# Protein S100-A12-like and a Nanobody: Changes at the Interface

The target is Protein S100-A12-like from Gekkota, possibly one domain of the full protein: MPLTEMEQCIQTILKHFHESAAQEGSYDTLNKAELKQFITKNFPTYMKKLKDPKILDNVFEQLDTDQNQEISFGEIMQFITIVAILSHDRIHGGTPESSA

The starting binder is a nanobody, numbered here sequentially from its first residue: QVQLQESGGGLVQAGGSLRLSCAASGSTSRRLVFGWYRQAPGKEREFVAGILTNGNAYYADSVKGRFTISRDNAKNTVYLQMNSLKPEDTAVYYCAVYPPYSDTDSVIALMFLDYWGQGTQVTVSS

Computed backbone of the complex, before any changes:
């Protein structure tokens, strides 16, 4: 049976995670450089093209909960969850004001 | 709609100090995530410091140990204490905010600083 749109979203996340992870070192995790590339490549619109890669160092530190310098797929899903929540918040907070 | 009022910029000699302030006002009752960015002539805008709703602070490597970000929740105001200033710190400094709807204590919120002030000039002479 073909995948549903929601199931296809999961496969798309897995594809992009592994494409970034396969560049160096462990095939199933992201090092810091791979994480920065993953975020920059796949989430530019949500970030409004944030121009400071130094924030991404802090994102890496937050996601790397066991401090092994690698981001697991589970940790990347924490990132995606937070981005989704903040994006939902932006819709509520970023709605154009009716005043002009 | 959040309005930002920056103040505290100016001319200072190298080694000196300045304190920037940014008051946020408008139609939000939510606690804010604040950040400071700067842009020198001919350079890209760069992150300086950020502070989450819970008070956790983050700094660019170039300012660690010299700059301190702080907040006054009662006034919806963020501060940047800048010590040991160098000519390389010369830039227009921008206050930025994000009013999260959920109470998320994540550094990822610093990537969502969408509402910017007009900037205040800091000039550090040698």
């Amino acid at each position: 049976m073909p995948l549903t749109e929601m199931e296809q979203c999961i496969q798309t996340i897995l594809k992009h995670f592994h494409e970034s992870a396969a560049q160096e070192g462990s095939y199933d995790t992201l090092n810091k450089a791979e994480l920065k590339q993953f975020i920059t490549k796949n989430f530019p619109t949500y970030m409004k093209k944030l121009k400071d890669p130094k924030i991404l160092d802090n994102v890496f530190e937050q996601l790397d909960t066991d401090q092994n310098q690698e981001i697991s797929f589970g940790e990347i899903m924490q990132f995606i969850t937070i981005v989704a929540i903040l994006s939902h918040d932006r819709i509520h907070g970023g709605t154009p004001e009716s005043s002009a | 709609q959040v309005q930002l009022q920056e103040s505290g910029g100016g001319l200072v000699q190298a080694g000196g100090s300045l304190r920037l302030s940014c008051a946020a006002s408008g139609s939000t009752s939510r606690r804010l995530v604040f950040g400071w960015y700067r842009q020198a002539p001919g350079k890209e805008r760069e992150f300086v410091a950020g502070i989450l709703t819970n008070g956790n602070a983050y700094y660019a490597d170039s300012v660690k140990g010299r700059f301190t970000i702080s907040r006054d929740n009662a006034k919806n105001t963020v501060y940047l204490q800048m010590n040991s200033l160098k000519p390389e710190d010369t830039a227009v400094y921008y206050c930025a905010v994000y009013p999260p709807y959920s109470d998320t204590d994540s550094v990822i919120a610093l990537m969502f600083l969408d509402y910017w002030g007009q900037g205040t000039q800091v000039t550090v002479s040698s």

Structures and outcomes alike are computed: each effect is read from a structure prediction model's view of the interface, and no experiment has confirmed any of them.

## 1. Y98->L

Y98 lies in the binder's CDR3. Its side chain hydrogen-bonded to the backbone of the target's L86 and packed against that residue. The change to leucine was predicted to be affinity-reducing, so the starting design remained the best so far. L98 still packed on L86, while the binder's D114 and Y115 gained packing on the target's R90 and G94. Losing the aromatic ring may have cost more than these contacts returned.

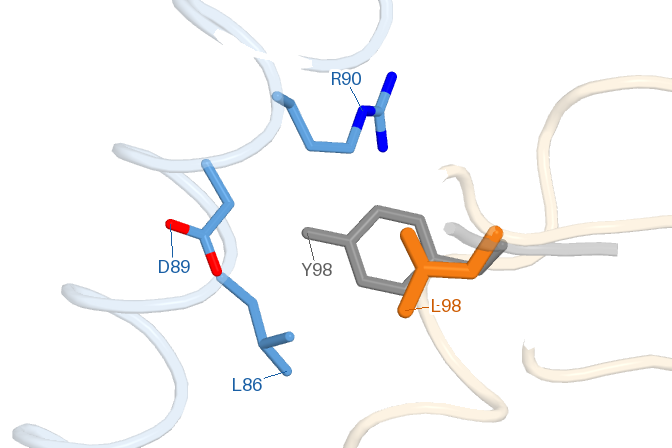
Y98->L near target residues L86, D89 and R90, with the old side chain gray, the new one orange and the target blue. The close-ups each come from a single predicted structure, whose polar contacts are dashed; the discussion ignores those that don't recur across predictions.

## 2. I108->E

I108, also in CDR3, packed against V59, F79 and I82 of the target. The complex with I108->E was predicted to be looser than with the best design so far, and the change was dropped. The model gave E108 no reliable placement. A likely reason is that a negative charge is poorly suited to such greasy surroundings.

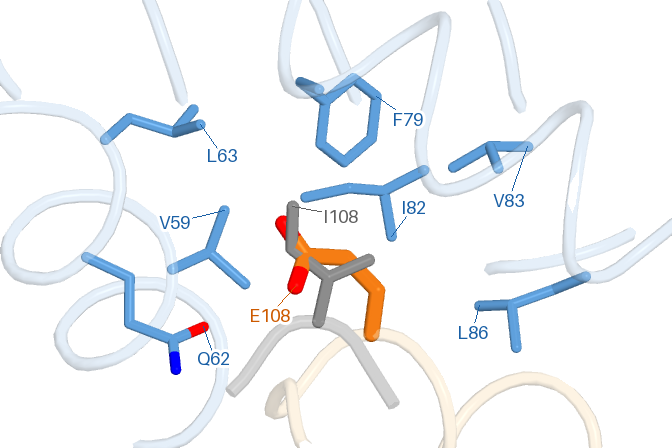
I108->E near target residues V59, Q62, L63, F79, I82, V83 and L86.

## 3. Y58->H, P100->K and F112->W

Y58 in CDR2 packed on the target's N58. In CDR3, P100 made only marginal contact with L86 and D89, whereas F112 packed on V83, L86 and R90. This triple variant was predicted to bind less tightly than the best design so far, which stayed unchanged. None of the three new side chains was placed with confidence, and the loss cannot be assigned to any one of them.

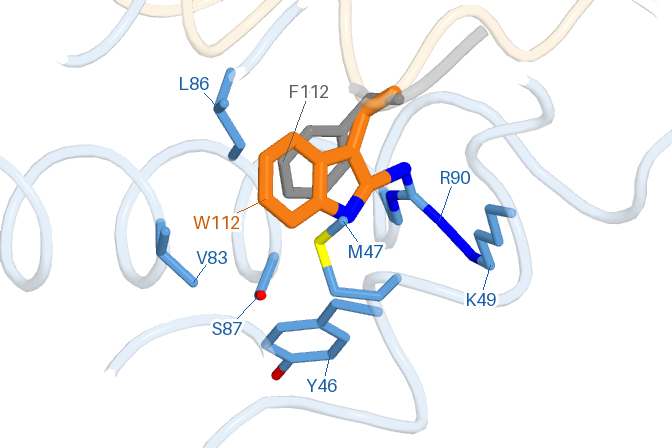
F112->W near target residues Y46, M47, K49, V83, L86, S87 and R90.

## 4. D105->H

D105 sits in CDR3 but had no steady contact with the target. With histidine there, the interface was predicted to be worse, and aspartate was retained. H105 had no dependable position either, so the contacts do not explain the result.

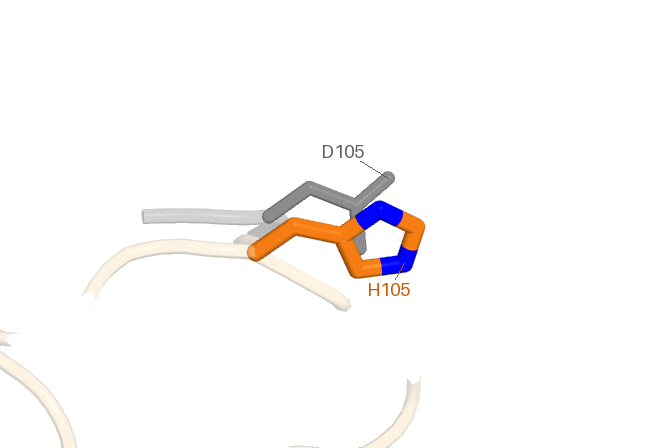
D105->H, with no target residue close enough to be drawn.

## 5. S102->I

S102 in CDR3 hydrogen-bonded to the target's D89 through both its backbone and its side chain. S102->I was predicted to be affinity-reducing and was not carried forward. The position of I102 was uncertain, but isoleucine's side chain cannot form hydrogen bonds, which probably matters beside an acidic residue.

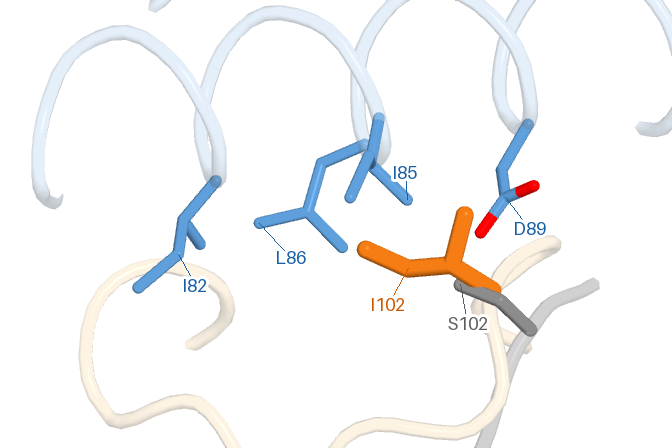
S102->I, laid onto the earlier design's pose, near target residues I82, I85, L86 and D89.

## 6. A109->L

A109, a small CDR3 residue, packed on the target's L86. The complex bearing A109->L was predicted to be looser than with the best design so far, so alanine stayed. No trustworthy pose emerged for L109. Leucine is greasy too, which suggests that its extra bulk was the difficulty.

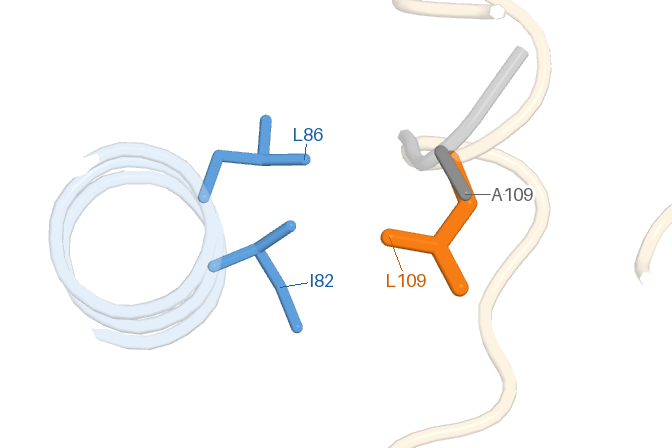
A109->L near target residues I82 and L86.

## 7. S106->Q

S106 in CDR3 formed a side-chain hydrogen bond with the target's Q62 and packed on I82. The S106->Q variant was predicted to bind far less tightly than the best design so far, and it was set aside. Q106 could not be placed reliably. Since glutamine can also hydrogen-bond, its greater size is the more plausible problem.

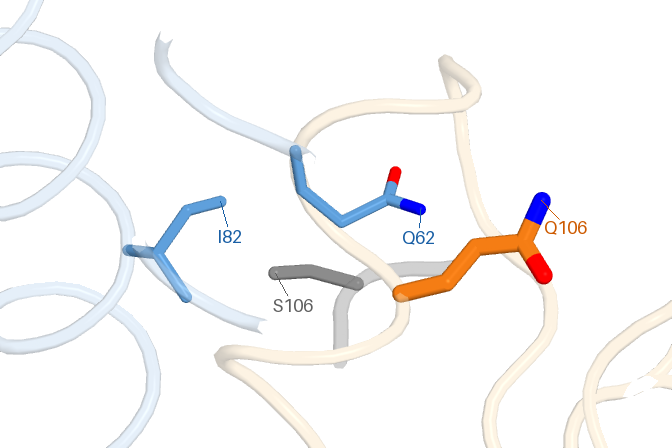
S106->Q near target residues Q62 and I82.

## 8. S102->V, I108->V and L110->W

These changes all fell in CDR3. S102 held D89 by hydrogen bonds, I108 packed on V59, F79 and I82, and L110 only grazed the target's L50 and I55. For this variant, the interface with the target was predicted to be worse, and the best design so far was kept. All three replacements lacked a confident position. The variant removed a hydrogen-bonding side chain, trimmed a greasy one and enlarged another, and their separate effects cannot be told apart.

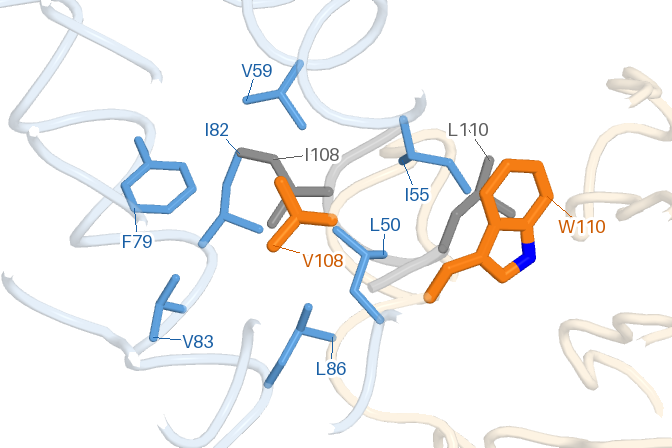
I108->V and L110->W near target residues L50, I55, V59, F79, I82, V83 and L86.

## 9. F112->Y

F112 packed on the target's V83, L86 and R90. Replacing it with tyrosine was predicted to be affinity-reducing, so phenylalanine remained. The model was unsure where Y112 would sit. The ring is kept in this change, so the added polar hydroxyl may be what fits poorly beside V83 and L86.

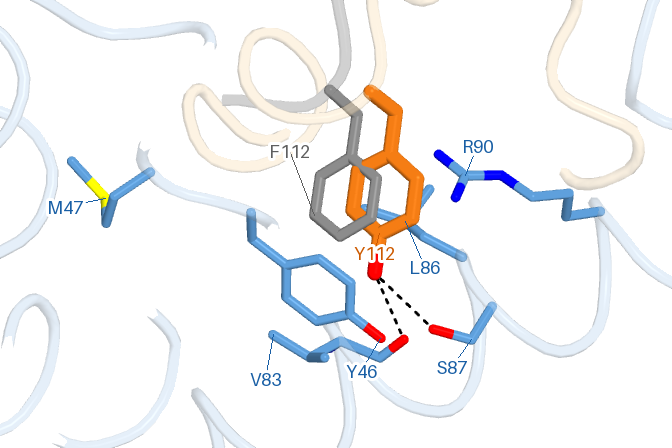
F112->Y near target residues Y46, M47, V83, L86, S87 and R90.

## 10. D105->S, S106->Y and D114->G

Three CDR3 residues changed. D105 had no steady contact, S106 hydrogen-bonded to Q62 and packed on I82, and D114 formed a salt bridge with the target's R90. The resulting complex was predicted to be much looser than with the best design so far, and none of the changes was retained. No new residue had a confident pose. Glycine cannot replace aspartate's charge and tyrosine is far bulkier than serine, but the variant does not show how much either contributed.

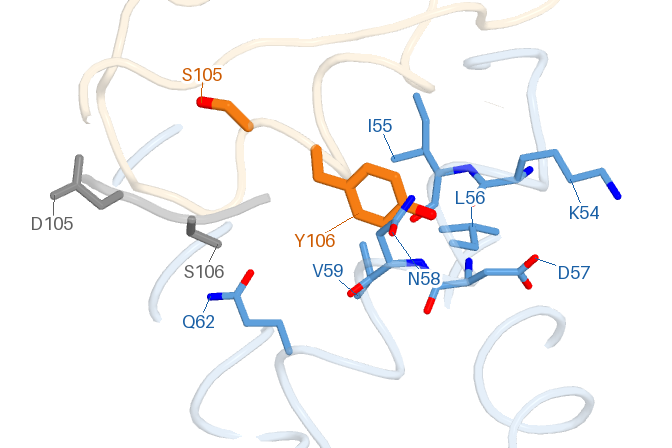
S106->Y and D105->S, laid onto the earlier design's pose, near target residues K54, I55, L56, D57, N58, V59 and Q62.

## 11. F112->Q

Here F112, with its packing on V83, L86 and R90, gave way to glutamine. The F112->Q variant was predicted to bind far less tightly than the best design so far, which therefore stood. Q112 had no reliable placement. Glutamine is polar and has no aromatic ring, a probable handicap against a largely greasy patch.

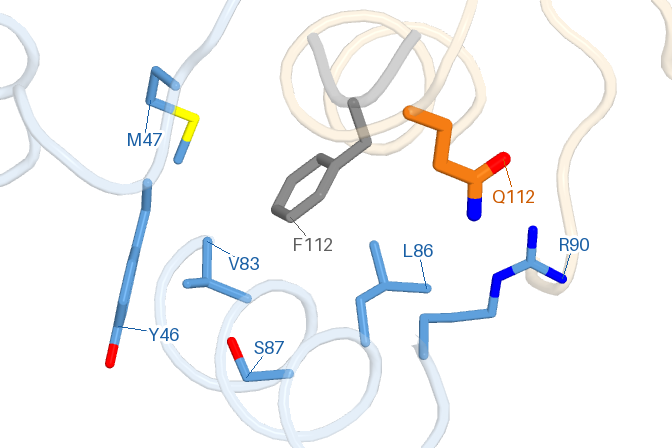
F112->Q near target residues Y46, M47, V83, L86, S87 and R90.

## 12. Y101->Q, I108->Y and D114->Q

Y101 in CDR3 made a backbone hydrogen bond to the target's D89 and packed on it. I108 packed on V59, F79 and I82, and D114 formed its salt bridge with R90. For this variant, the interface was predicted to be far worse, and the changes were discarded. The new side chains were all poorly defined. Neutral glutamine cannot supply the charge lost at 114, but the two other changes may have contributed as well.

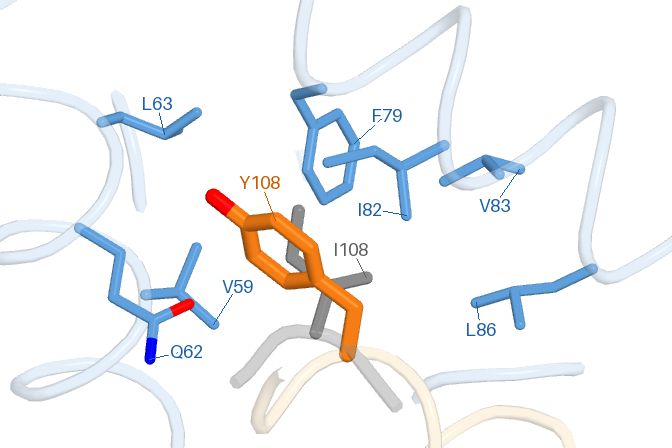
I108->Y near target residues V59, Q62, L63, F79, I82, V83 and L86.

## 13. R30->Y, Y58->L and S106->N

R30 in CDR1 came only marginally close to the target's G93. Y58 packed on N58, while S106 hydrogen-bonded to Q62 and packed on I82. Together the changes were predicted to be affinity-reducing, leaving the best design so far as it was. None of the replacements settled into a confident position, and the data do not separate their effects.

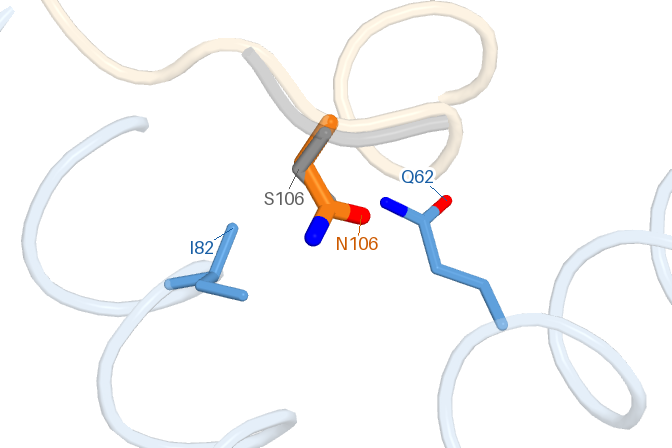
S106->N near target residues Q62 and I82.

## 14. Y98->F

This change returned to Y98, whose side chain hydrogen-bonded to the backbone of L86 and packed on that residue. The complex with Y98->F was predicted to be tighter than with the best design so far, and F98 was carried forward. F98 packed on L86, D89 and R90. Elsewhere, T104 gained packing on I82, M111 exchanged M47 for Y46, F112 added S87, and A109 lost L86. The broader packing of the ring may have outweighed the missing hydrogen bond.

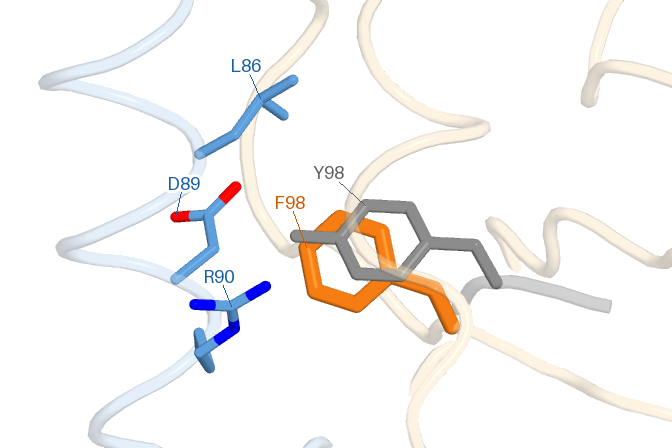
Y98->F near target residues L86, D89 and R90.

## 15. Y101->W, S102->M and S106->Q

With F98 in place, Y101 made its backbone hydrogen bond to D89 and packed on H92. S102 still hydrogen-bonded to D89, and S106 to Q62. This variant was predicted to bind far less tightly than the best design so far, so all three original residues stayed. The replacements had no dependable poses. S106->Q had also fared far worse alone in the starting design, but the shares of the other two remain unknown.

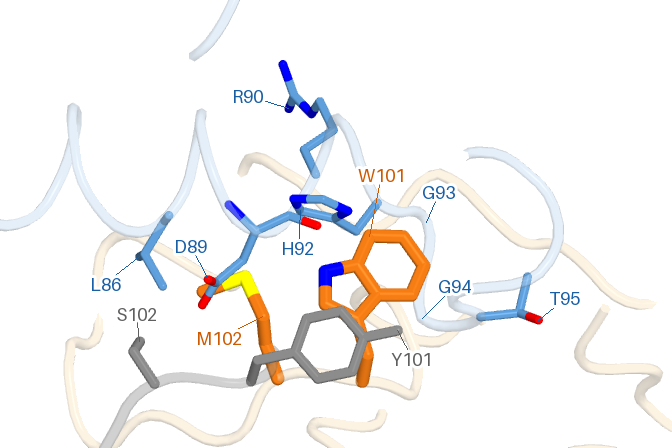
Y101->W and S102->M, laid onto the earlier design's pose, near target residues L86, D89, R90, H92, G93, G94 and T95.

## 16. N54->G, T104->V and M111->L

N54 in CDR2 had no steady contact with the target. In CDR3, T104 packed on I82, and M111 on Y46 and L50. The interface was predicted to be no different from that of the best design so far, and the changes were not adopted. G54 remained without contact, V104 packed on I85 and L86, and L111 packed on M47, L50 and I55. The rearranged greasy contacts apparently brought no net gain.

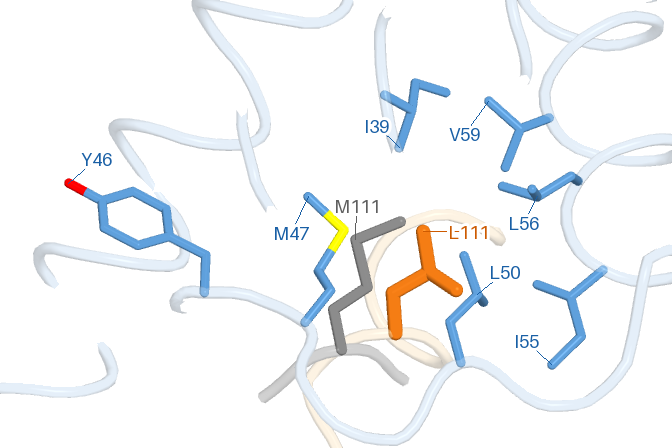
M111->L near target residues I39, Y46, M47, L50, I55, L56 and V59.

## 17. N56->S, P100->I and M111->L

N56 in CDR2 made no steady contact, P100 packed on D89, and M111 packed on Y46 and L50. This combination was predicted to be affinity-enhancing, and all three changes joined F98 in the best design so far. S56 still made no contact, and I100 only skirted L86 and D89. L111 packed on M47 and I55 and formed a backbone-to-backbone hydrogen bond with K48. A109 regained L86, L110 packed on I55, and F112 exchanged Y46 and S87 for M47, while T104 lost I82. The new contacts around L111 may have helped, but the benefit belongs to the set.

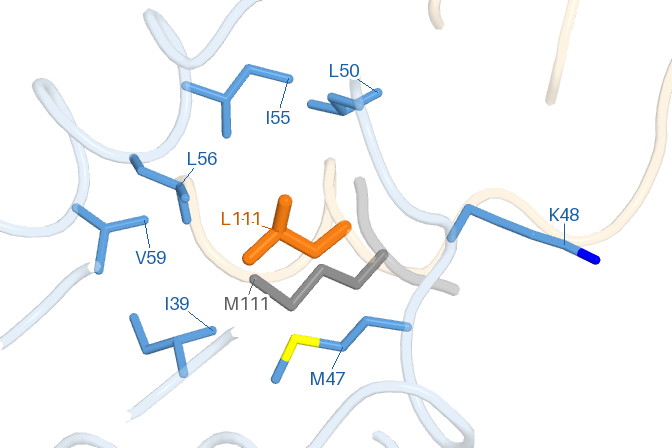
M111->L near target residues I39, M47, K48, L50, I55, L56 and V59.

## 18. Y58->S

Y58 packed on the target's N58. The complex bearing Y58->S was predicted to be looser than with the best design so far, so tyrosine was kept. S58 hardly reached N58. Its small side chain probably cannot replace the packing of the tyrosine ring.

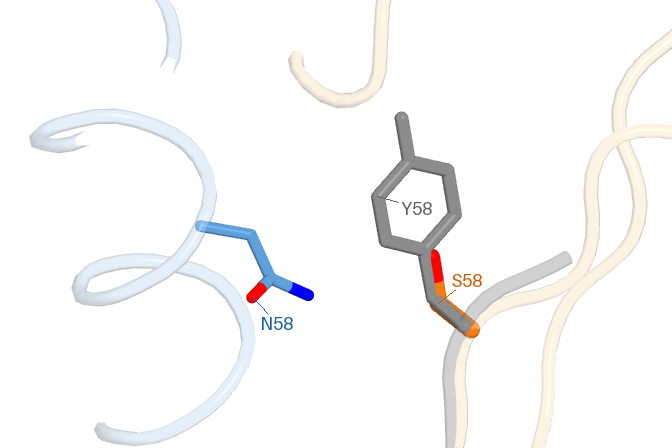
Y58->S near target residue N58.

## 19. I100->T, Y101->N and T104->V

I100 lay at the edge of L86 and D89. Y101 made a backbone hydrogen bond to D89 and packed on D89, H92 and G93, while T104 packed on L86. This variant was predicted to bind less tightly than the best design so far, and it was not retained. T100 gained a hydrogen bond to D89, V104 packed on I82 and I85, and F112 gained S87. N101 kept the backbone hydrogen bond but lost the packing, and F98 lost D89. The smaller, non-aromatic residue at 101 may have contributed, though the changes were not tested separately.

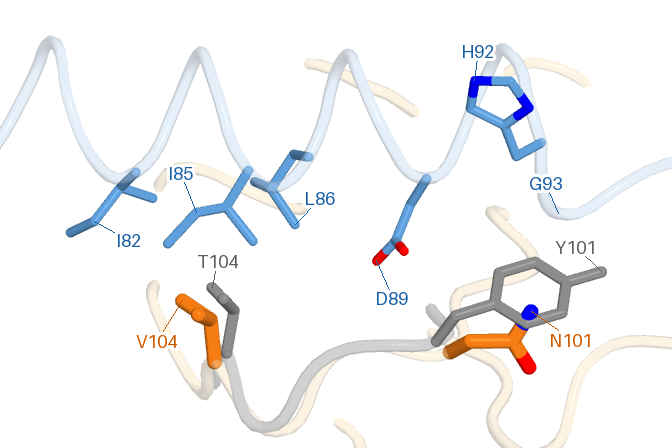
Y101->N and T104->V near target residues I82, I85, L86, D89, H92 and G93.

## The final design and what this target wants

The best design overall carries N56->S, Y98->F, P100->I and M111->L. It was predicted to bind far better than the starting design, with moderate confidence in its interface: QVQLQESGGGLVQAGGSLRLSCAASGSTSRRLVFGWYRQAPGKEREFVAGILTNGSAYYADSVKGRFTISRDNAKNTVYLQMNSLKPEDTAVYYCAVFPIYSDTDSVIALLFLDYWGQGTQVTVSS

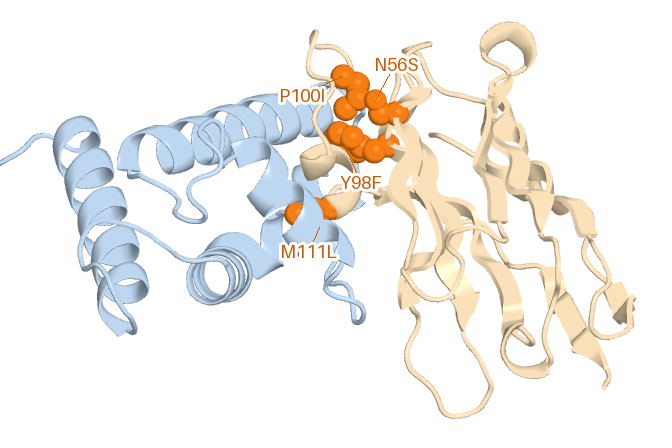
The whole final complex, with the target pale blue, the binder pale orange and the side chains that differ from the start shown as orange spheres.

The predictions favor a binder that rests mainly on CDR3, with support from Y58 in CDR2. Position 98 wants an aromatic ring, and phenylalanine did better than tyrosine, while leucine did worse than tyrosine. Position 112 wants phenylalanine itself: tyrosine and glutamine both lost ground alone, as did tryptophan in a combination. Position 108 suits a greasy side chain against V59, F79 and I82, and a charge there should be avoided.

Small residues are favored at 106 and 109. Serine at 102 is worth keeping for its hydrogen bonds to D89. At 58, tyrosine's packing on N58 is preferred to serine.

Other lessons are less certain. Aspartate at 114 pairs with R90, and both variants without it fared far worse, but always alongside other changes. Tyrosine at 101 was likewise replaced only in combinations, all of them unfavorable. Leucine at 111 appeared in one neutral set and one favorable set, so it seems acceptable rather than proven helpful. Finally, D105 shows that a residue without steady contact is not necessarily free to change.